Substitutions in an antibody Fv against 8-oxo-dGTP diphosphatase

The starting design is an antibody Fv modelled against the 8-oxo-dGTP diphosphatase of Bacteriovoracales, with VH resting mainly on a helix and VL on the neighbouring strands. All structures and outcomes here are computed, not measured: each change is judged by scoring the interface of a predicted complex.

Target: MEISIVIPYRIEEDGIVLFGQKRQEDGPLDGKFEFPGGKIEDGESCEEAARREFLEEVGSELNKISLFTHLSFKYPDRSVFLYVYVTDYIESMNLIAQKISFENAQNEVEELNIPDANKTIIMRLVEHFLRESKYNE

Starting design: VH: QVQLVQSGAEVKKPGASVKVSCKASGYSFLYYNINWMRQAPGQGLEWMGWIDPLTGGTTYADKFQGRVTFTLDTSISTAYMELSRLRSDDTAVYYCARTPEDLPSPFSYWGQGTLVTVSS VL: DVVMTQSPLSLPVTLGQPASISCRSSQSVVRLDGYSLLHWYLQKPGQSPQLLIYLASKRASGVPDRFSGSGSGTDFTLKISRVEAEDVGVYYCMQDLRGLFTFGQGTKLEIK

Numbering is sequential along each chain. Binder residues are marked VH or VL, and unmarked residues belong to the target.

Along the helix, VH S28 and VH Y32 hydrogen-bond to E127, VH Y31 lies against K119, T120 and M123, and VH E101 pairs with R131. On the strands, CDR-H3 meets F68 and H70, CDR-L1 covers Y83, and VL R98 reaches E2 and F81. Each mutant is made from and compared with the reference, the best design so far.

1. Problem: What does VL R98Q do in CDR-L3? Solution: The mutant is level with the reference by the score and is not kept. Arginine forms a salt bridge with E2 and rests on F81, while glutamine retains only the F81 contact. The charge pair therefore seems to add little.

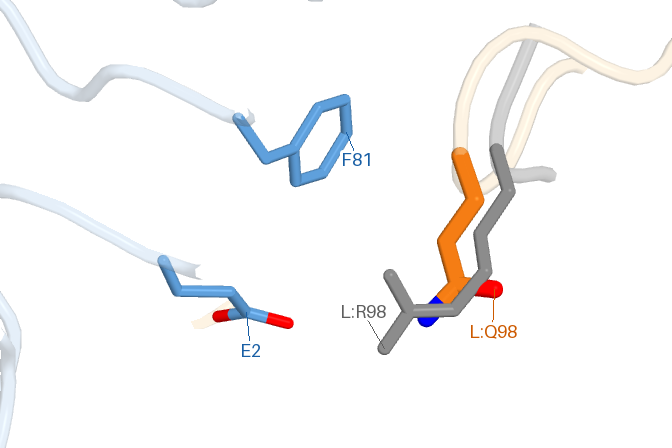
VL R98Q beside E2 and F81, with the old side chain gray, the new one orange and target residues blue. Throughout, dashed lines are the polar contacts of just the one model drawn; some don't hold up in repeat predictions, and the text doesn't count them.

2. Problem: How does VH L54I + VL D33W fare? Solution: It is far inferior by the score. In the reference, the CDR-H2 leucine lies against D116 and the CDR-L1 aspartate grazes C46 and L67. The mutant cannot be placed reliably, so its contacts are unknown. Tryptophan may be too bulky here, but neither substitution can be blamed alone.

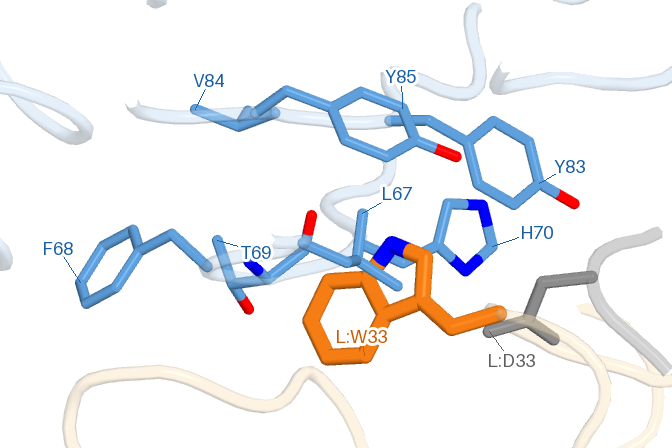
VL D33W, overlaid on the earlier pose, with L67, F68, T69, H70, Y83, V84 and Y85.

3. Problem: What follows from VH S28D in CDR-H1? Solution: By the score, this mutant is far inferior. Serine hydrogen-bonds to E127 through both backbone and side chain, whereas the aspartate mutant has no trustworthy pose. A likely reason is that aspartate removes a hydroxyl donor and puts a negative charge beside the target's glutamate.

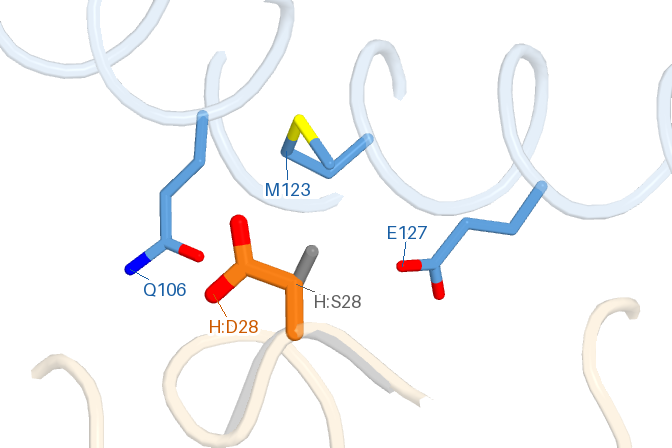
VH S28D, overlaid on the earlier pose, with Q106, M123 and E127.

4. Problem: Does VH L103Q in CDR-H3 make a difference? Solution: The score is about the same, and the reference stands. Leucine and glutamine both merely brush T69, so the change in polarity probably has little to act on.

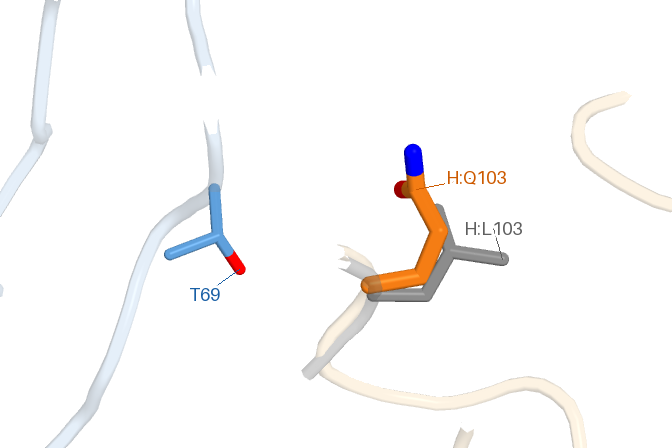
VH L103Q beside T69.

5. Problem: What comes of two tryptophans, VH T59W + VH E101W? Solution: The pair is inferior by the score. Beforehand, the CDR-H2 threonine just reaches K74, and the CDR-H3 glutamate rests on H128 and forms a salt bridge with R131. Afterwards the pose is too uncertain to read. Added bulk or lost charge could be responsible, and the two substitutions cannot be separated.

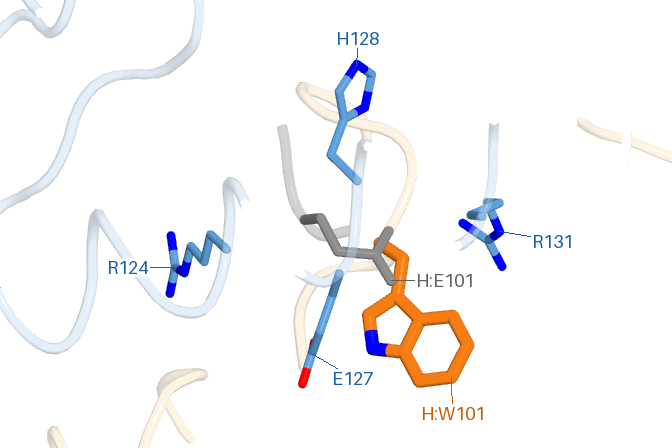
VH E101W with R124, E127, H128 and R131.

6. Problem: How does VH L54H compare in CDR-H2? Solution: It is comparable by the score, so leucine stays. Leucine simply lies against D116. Histidine contacts D116 and K119 and hydrogen-bonds to E110, T120 and the D116 backbone, while VH Y31 gains Q106 and E110. These polar contacts may only repay the cost of displacing water.

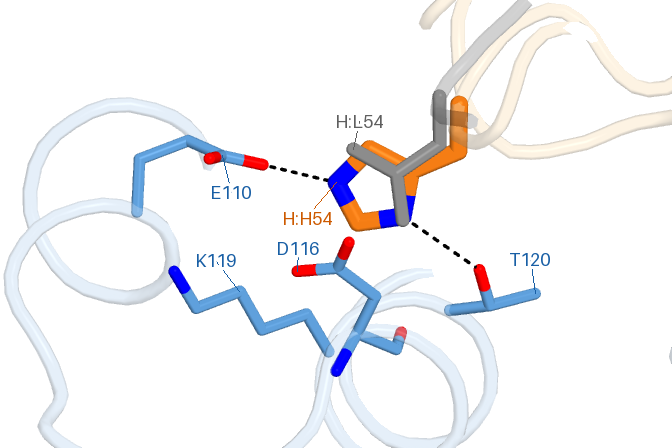
VH L54H among E110, D116, K119 and T120.

7. Problem: What happens when VH E101D shortens an acid in CDR-H3? Solution: The mutant is superior by the score and becomes the reference. Glutamate's contacts with H128 and R131 give way to a light touch on R124. Elsewhere, VL R31 leaves H70, meets C46 and forms a salt bridge with E2, and VH Y31 gains V109. VH D102 loses F68, and VL L32 loses E2. The benefit may come from this wider resettling, since the local contacts do not explain it.

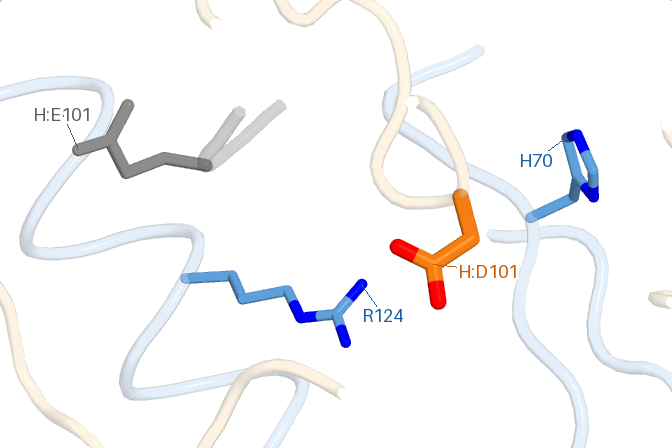
VH E101D with H70 and R124, the old binder overlaid on the new pose.

8. Problem: What is the effect of VH D102Y + VL G34P? Solution: By the score it is superior, and both substitutions are carried forward. The CDR-H3 aspartate has no stable contact, whereas tyrosine lies against F68 and H128, plausible partners for an aromatic ring. Neither glycine nor proline in CDR-L1 holds the target, though proline may stiffen the loop. VH W50 gains S72, while contacts of VH S28 with M123, VH Y31 with V109 and a VL R31 hydrogen bond to Y83 disappear. The credit belongs to the pair.

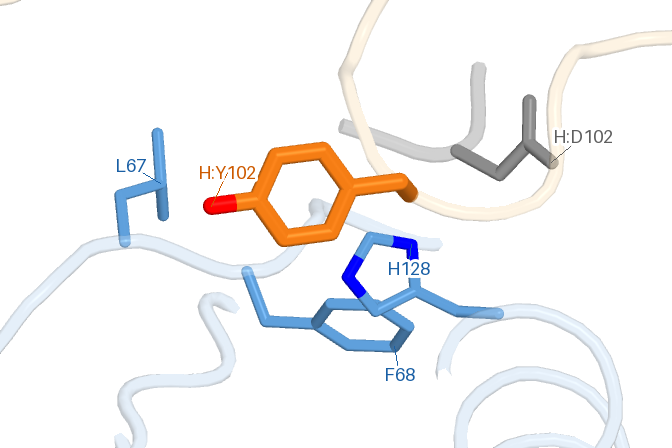
VH D102Y with L67, F68 and H128, the old binder overlaid on the new pose.

9. Problem: Where does VH T59I + VH P100R rank? Solution: It is far inferior by the score. In CDR-H2, a glancing contact moves from K74 to F81, and in CDR-H3 another moves from R124 to Y135. VH T55 also loses D116. These changes hardly explain so large a drop. Removing proline might loosen the loop, and arginine might be unwelcome near R124, but neither substitution is tested alone.

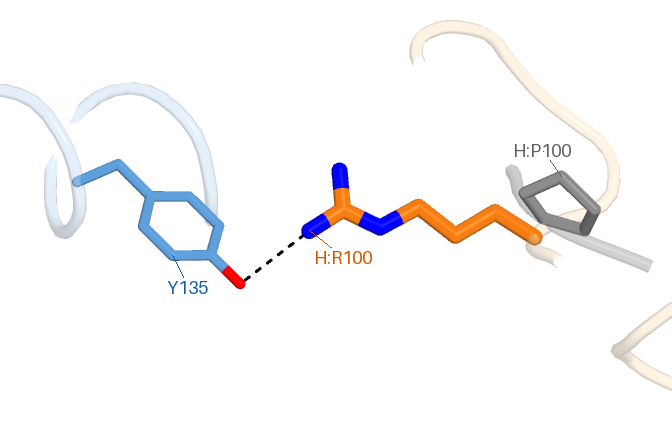
VH P100R beside Y135.

10. Problem: What does VH T99L do near the base of CDR-H3? Solution: It proves superior by the score and joins the reference. Threonine grazes R124, while leucine makes no lasting target contact. VL R98 gains packing against E2, and VH D101 loses a salt bridge to R131 present in the preceding model. Direct contact does not explain the gain, so leucine may act through the shape of the loop.

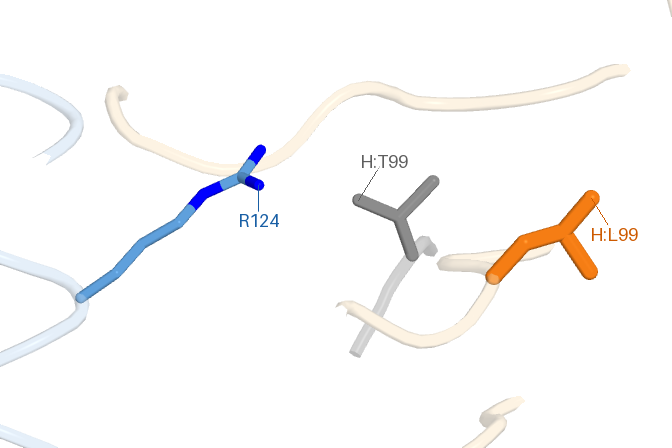
VH T99L beside R124.

11. Problem: How does an acid fare in CDR-H3 with VH L103E? Solution: The mutant roughly ties by the score and is set aside. Leucine by now rests on F68. Glutamate keeps that contact and adds a backbone-to-backbone hydrogen bond with F68 and a salt bridge with R131. Together with the glutamine result, this suggests a tolerant position.

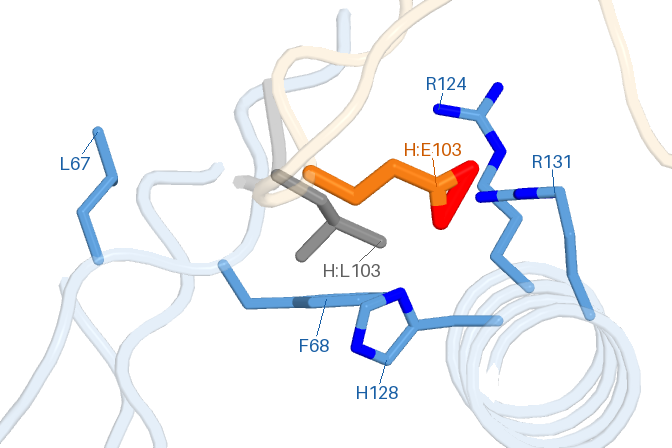
VH L103E with L67, F68, R124, H128 and R131.

12. Problem: Does exchanging basic residues with VL R31K matter in CDR-L1? Solution: The score is essentially unchanged, and arginine remains. Both side chains pair with E2 and lie against C46 and Y83, so either seems able to do the job. VH W50 loses its packing on K74 and VL R98 its packing on E2, at no evident cost.

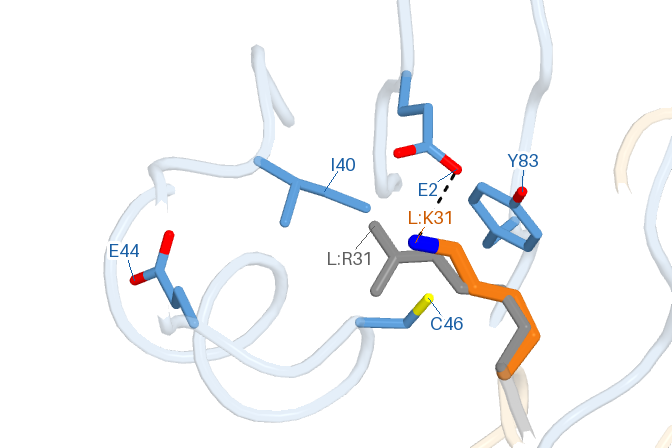
VL R31K with E2, I40, E44, C46 and Y83.

13. Problem: What results from VH N33K in CDR-H1? Solution: The result is inferior by the score. Asparagine lightly touches S72 and R124. Lysine hydrogen-bonds to the S72 backbone but brings its positive charge close to R124, and repulsion probably outweighs the new bond. Packing is also lost between VH Y31 and Q106, VH W50 and S72, and VL R98 and E2.

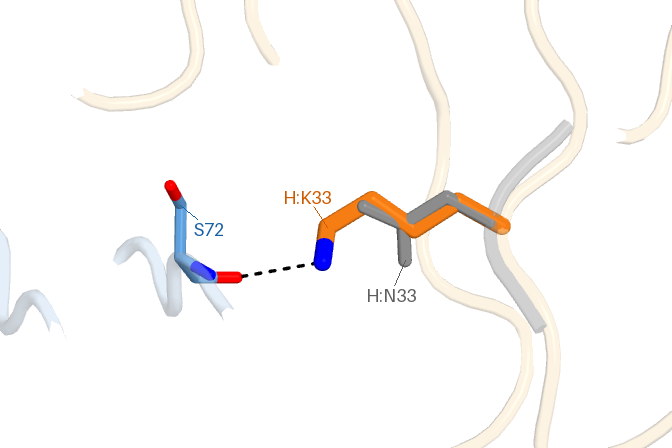
VH N33K beside S72.

14. Problem: How does VH D101T compare in CDR-H3? Solution: By the score it is inferior, so aspartate stays. Aspartate skims T69 and R124, while threonine makes a backbone hydrogen bond to T69. VH W50 no longer packs against K74, nor VL R98 against E2. Since aspartate outranks both glutamate and threonine, shortness and negative charge together may suit this basic patch.

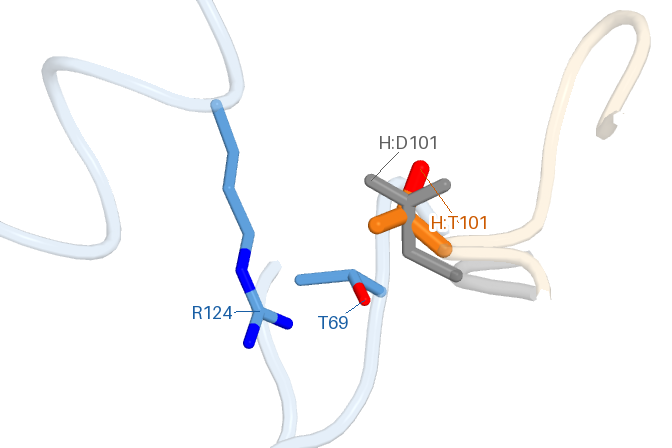
VH D101T with T69 and R124.

15. Problem: What results from VH N33E in CDR-H1? Solution: It is on a par with the reference by the score and is not adopted. Glutamate replaces asparagine's faint contacts with a salt bridge to R124, while VH Y31 loses Q106. Positive charge here appears to be penalized without negative charge being rewarded, perhaps because burying an acid has its own cost.

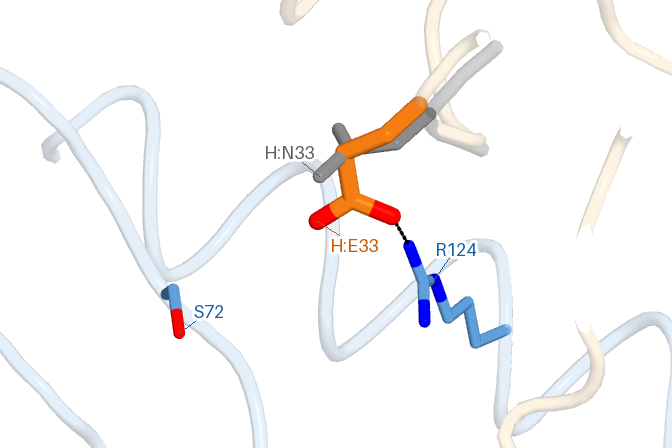
VH N33E with S72 and R124.

16. Problem: What does VL V29D do in CDR-L1? Solution: The mutant is superior by the score and becomes the reference. Valine has no stable target contact, and aspartate only brushes Y83. Elsewhere, VH Y102 renews its packing on H128 and hydrogen-bonds to R131, and VL R31 trades packing on Y83 for a backbone-to-backbone hydrogen bond with C46. VH Y31 loses T120, and VH W50 loses K74. The effect seems indirect, possibly a shift in how the Fv sits.

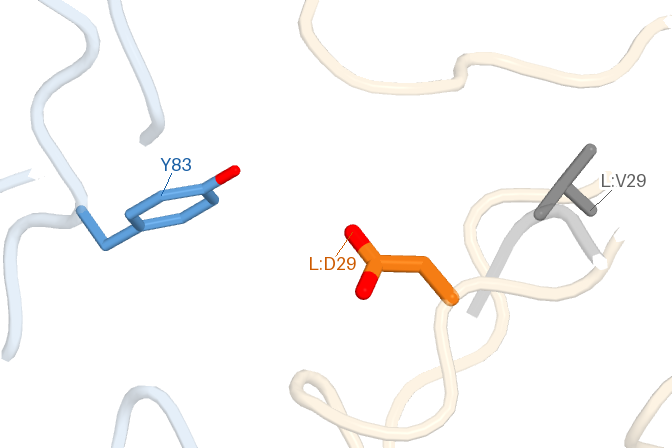
VL V29D beside Y83.

The best design overall carries VH T99L + VH E101D + VH D102Y + VL V29D + VL G34P. It is far superior to the start by the score, and its interface is predicted with confidence.

Final design: VH: QVQLVQSGAEVKKPGASVKVSCKASGYSFLYYNINWMRQAPGQGLEWMGWIDPLTGGTTYADKFQGRVTFTLDTSISTAYMELSRLRSDDTAVYYCARLPDYLPSPFSYWGQGTLVTVSS VL: DVVMTQSPLSLPVTLGQPASISCRSSQSDVRLDPYSLLHWYLQKPGQSPQLLIYLASKRASGVPDRFSGSGSGTDFTLKISRVEAEDVGVYYCMQDLRGLFTFGQGTKLEIK

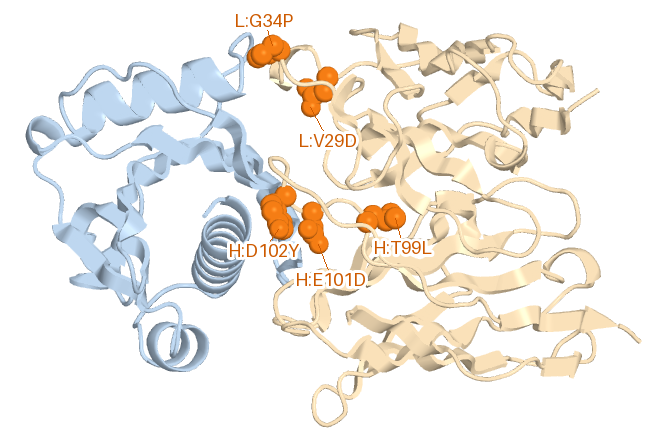
The final complex, with the target pale blue, the binder pale orange and side chains that differ from the start as orange spheres.

What does this target want from a binder? On the helix, the predictions favor neutral hydrogen-bond donors facing E127, supplied by VH S28 and VH Y32, with VH Y31 against Q106 and M123. In CDR-H3 they favor a short acid at VH 101 and leucine at VH 99. Tyrosine at VH 102, favored together with proline at VL 34, spans F68 and H128, while VH L103 and VH P104 add packing on F68. In CDR-L1, the preferred model has a basic side chain at VL 31 for E2, leucine at VL 32 against C46 and Y83, and aspartate at VL 29 in a supporting role.

The predictions disfavor an acid at VH 28, lysine at VH 33 and threonine at VH 101. The tryptophan substitutions and VH P100R also warrant caution, although they appear only in pairs. Extra polar contacts at VH 33, VH 54 and VH 103 bring no clear gain in predicted binding, whereas several favored substitutions scarcely touch the target and seem to work by settling the rest of the interface.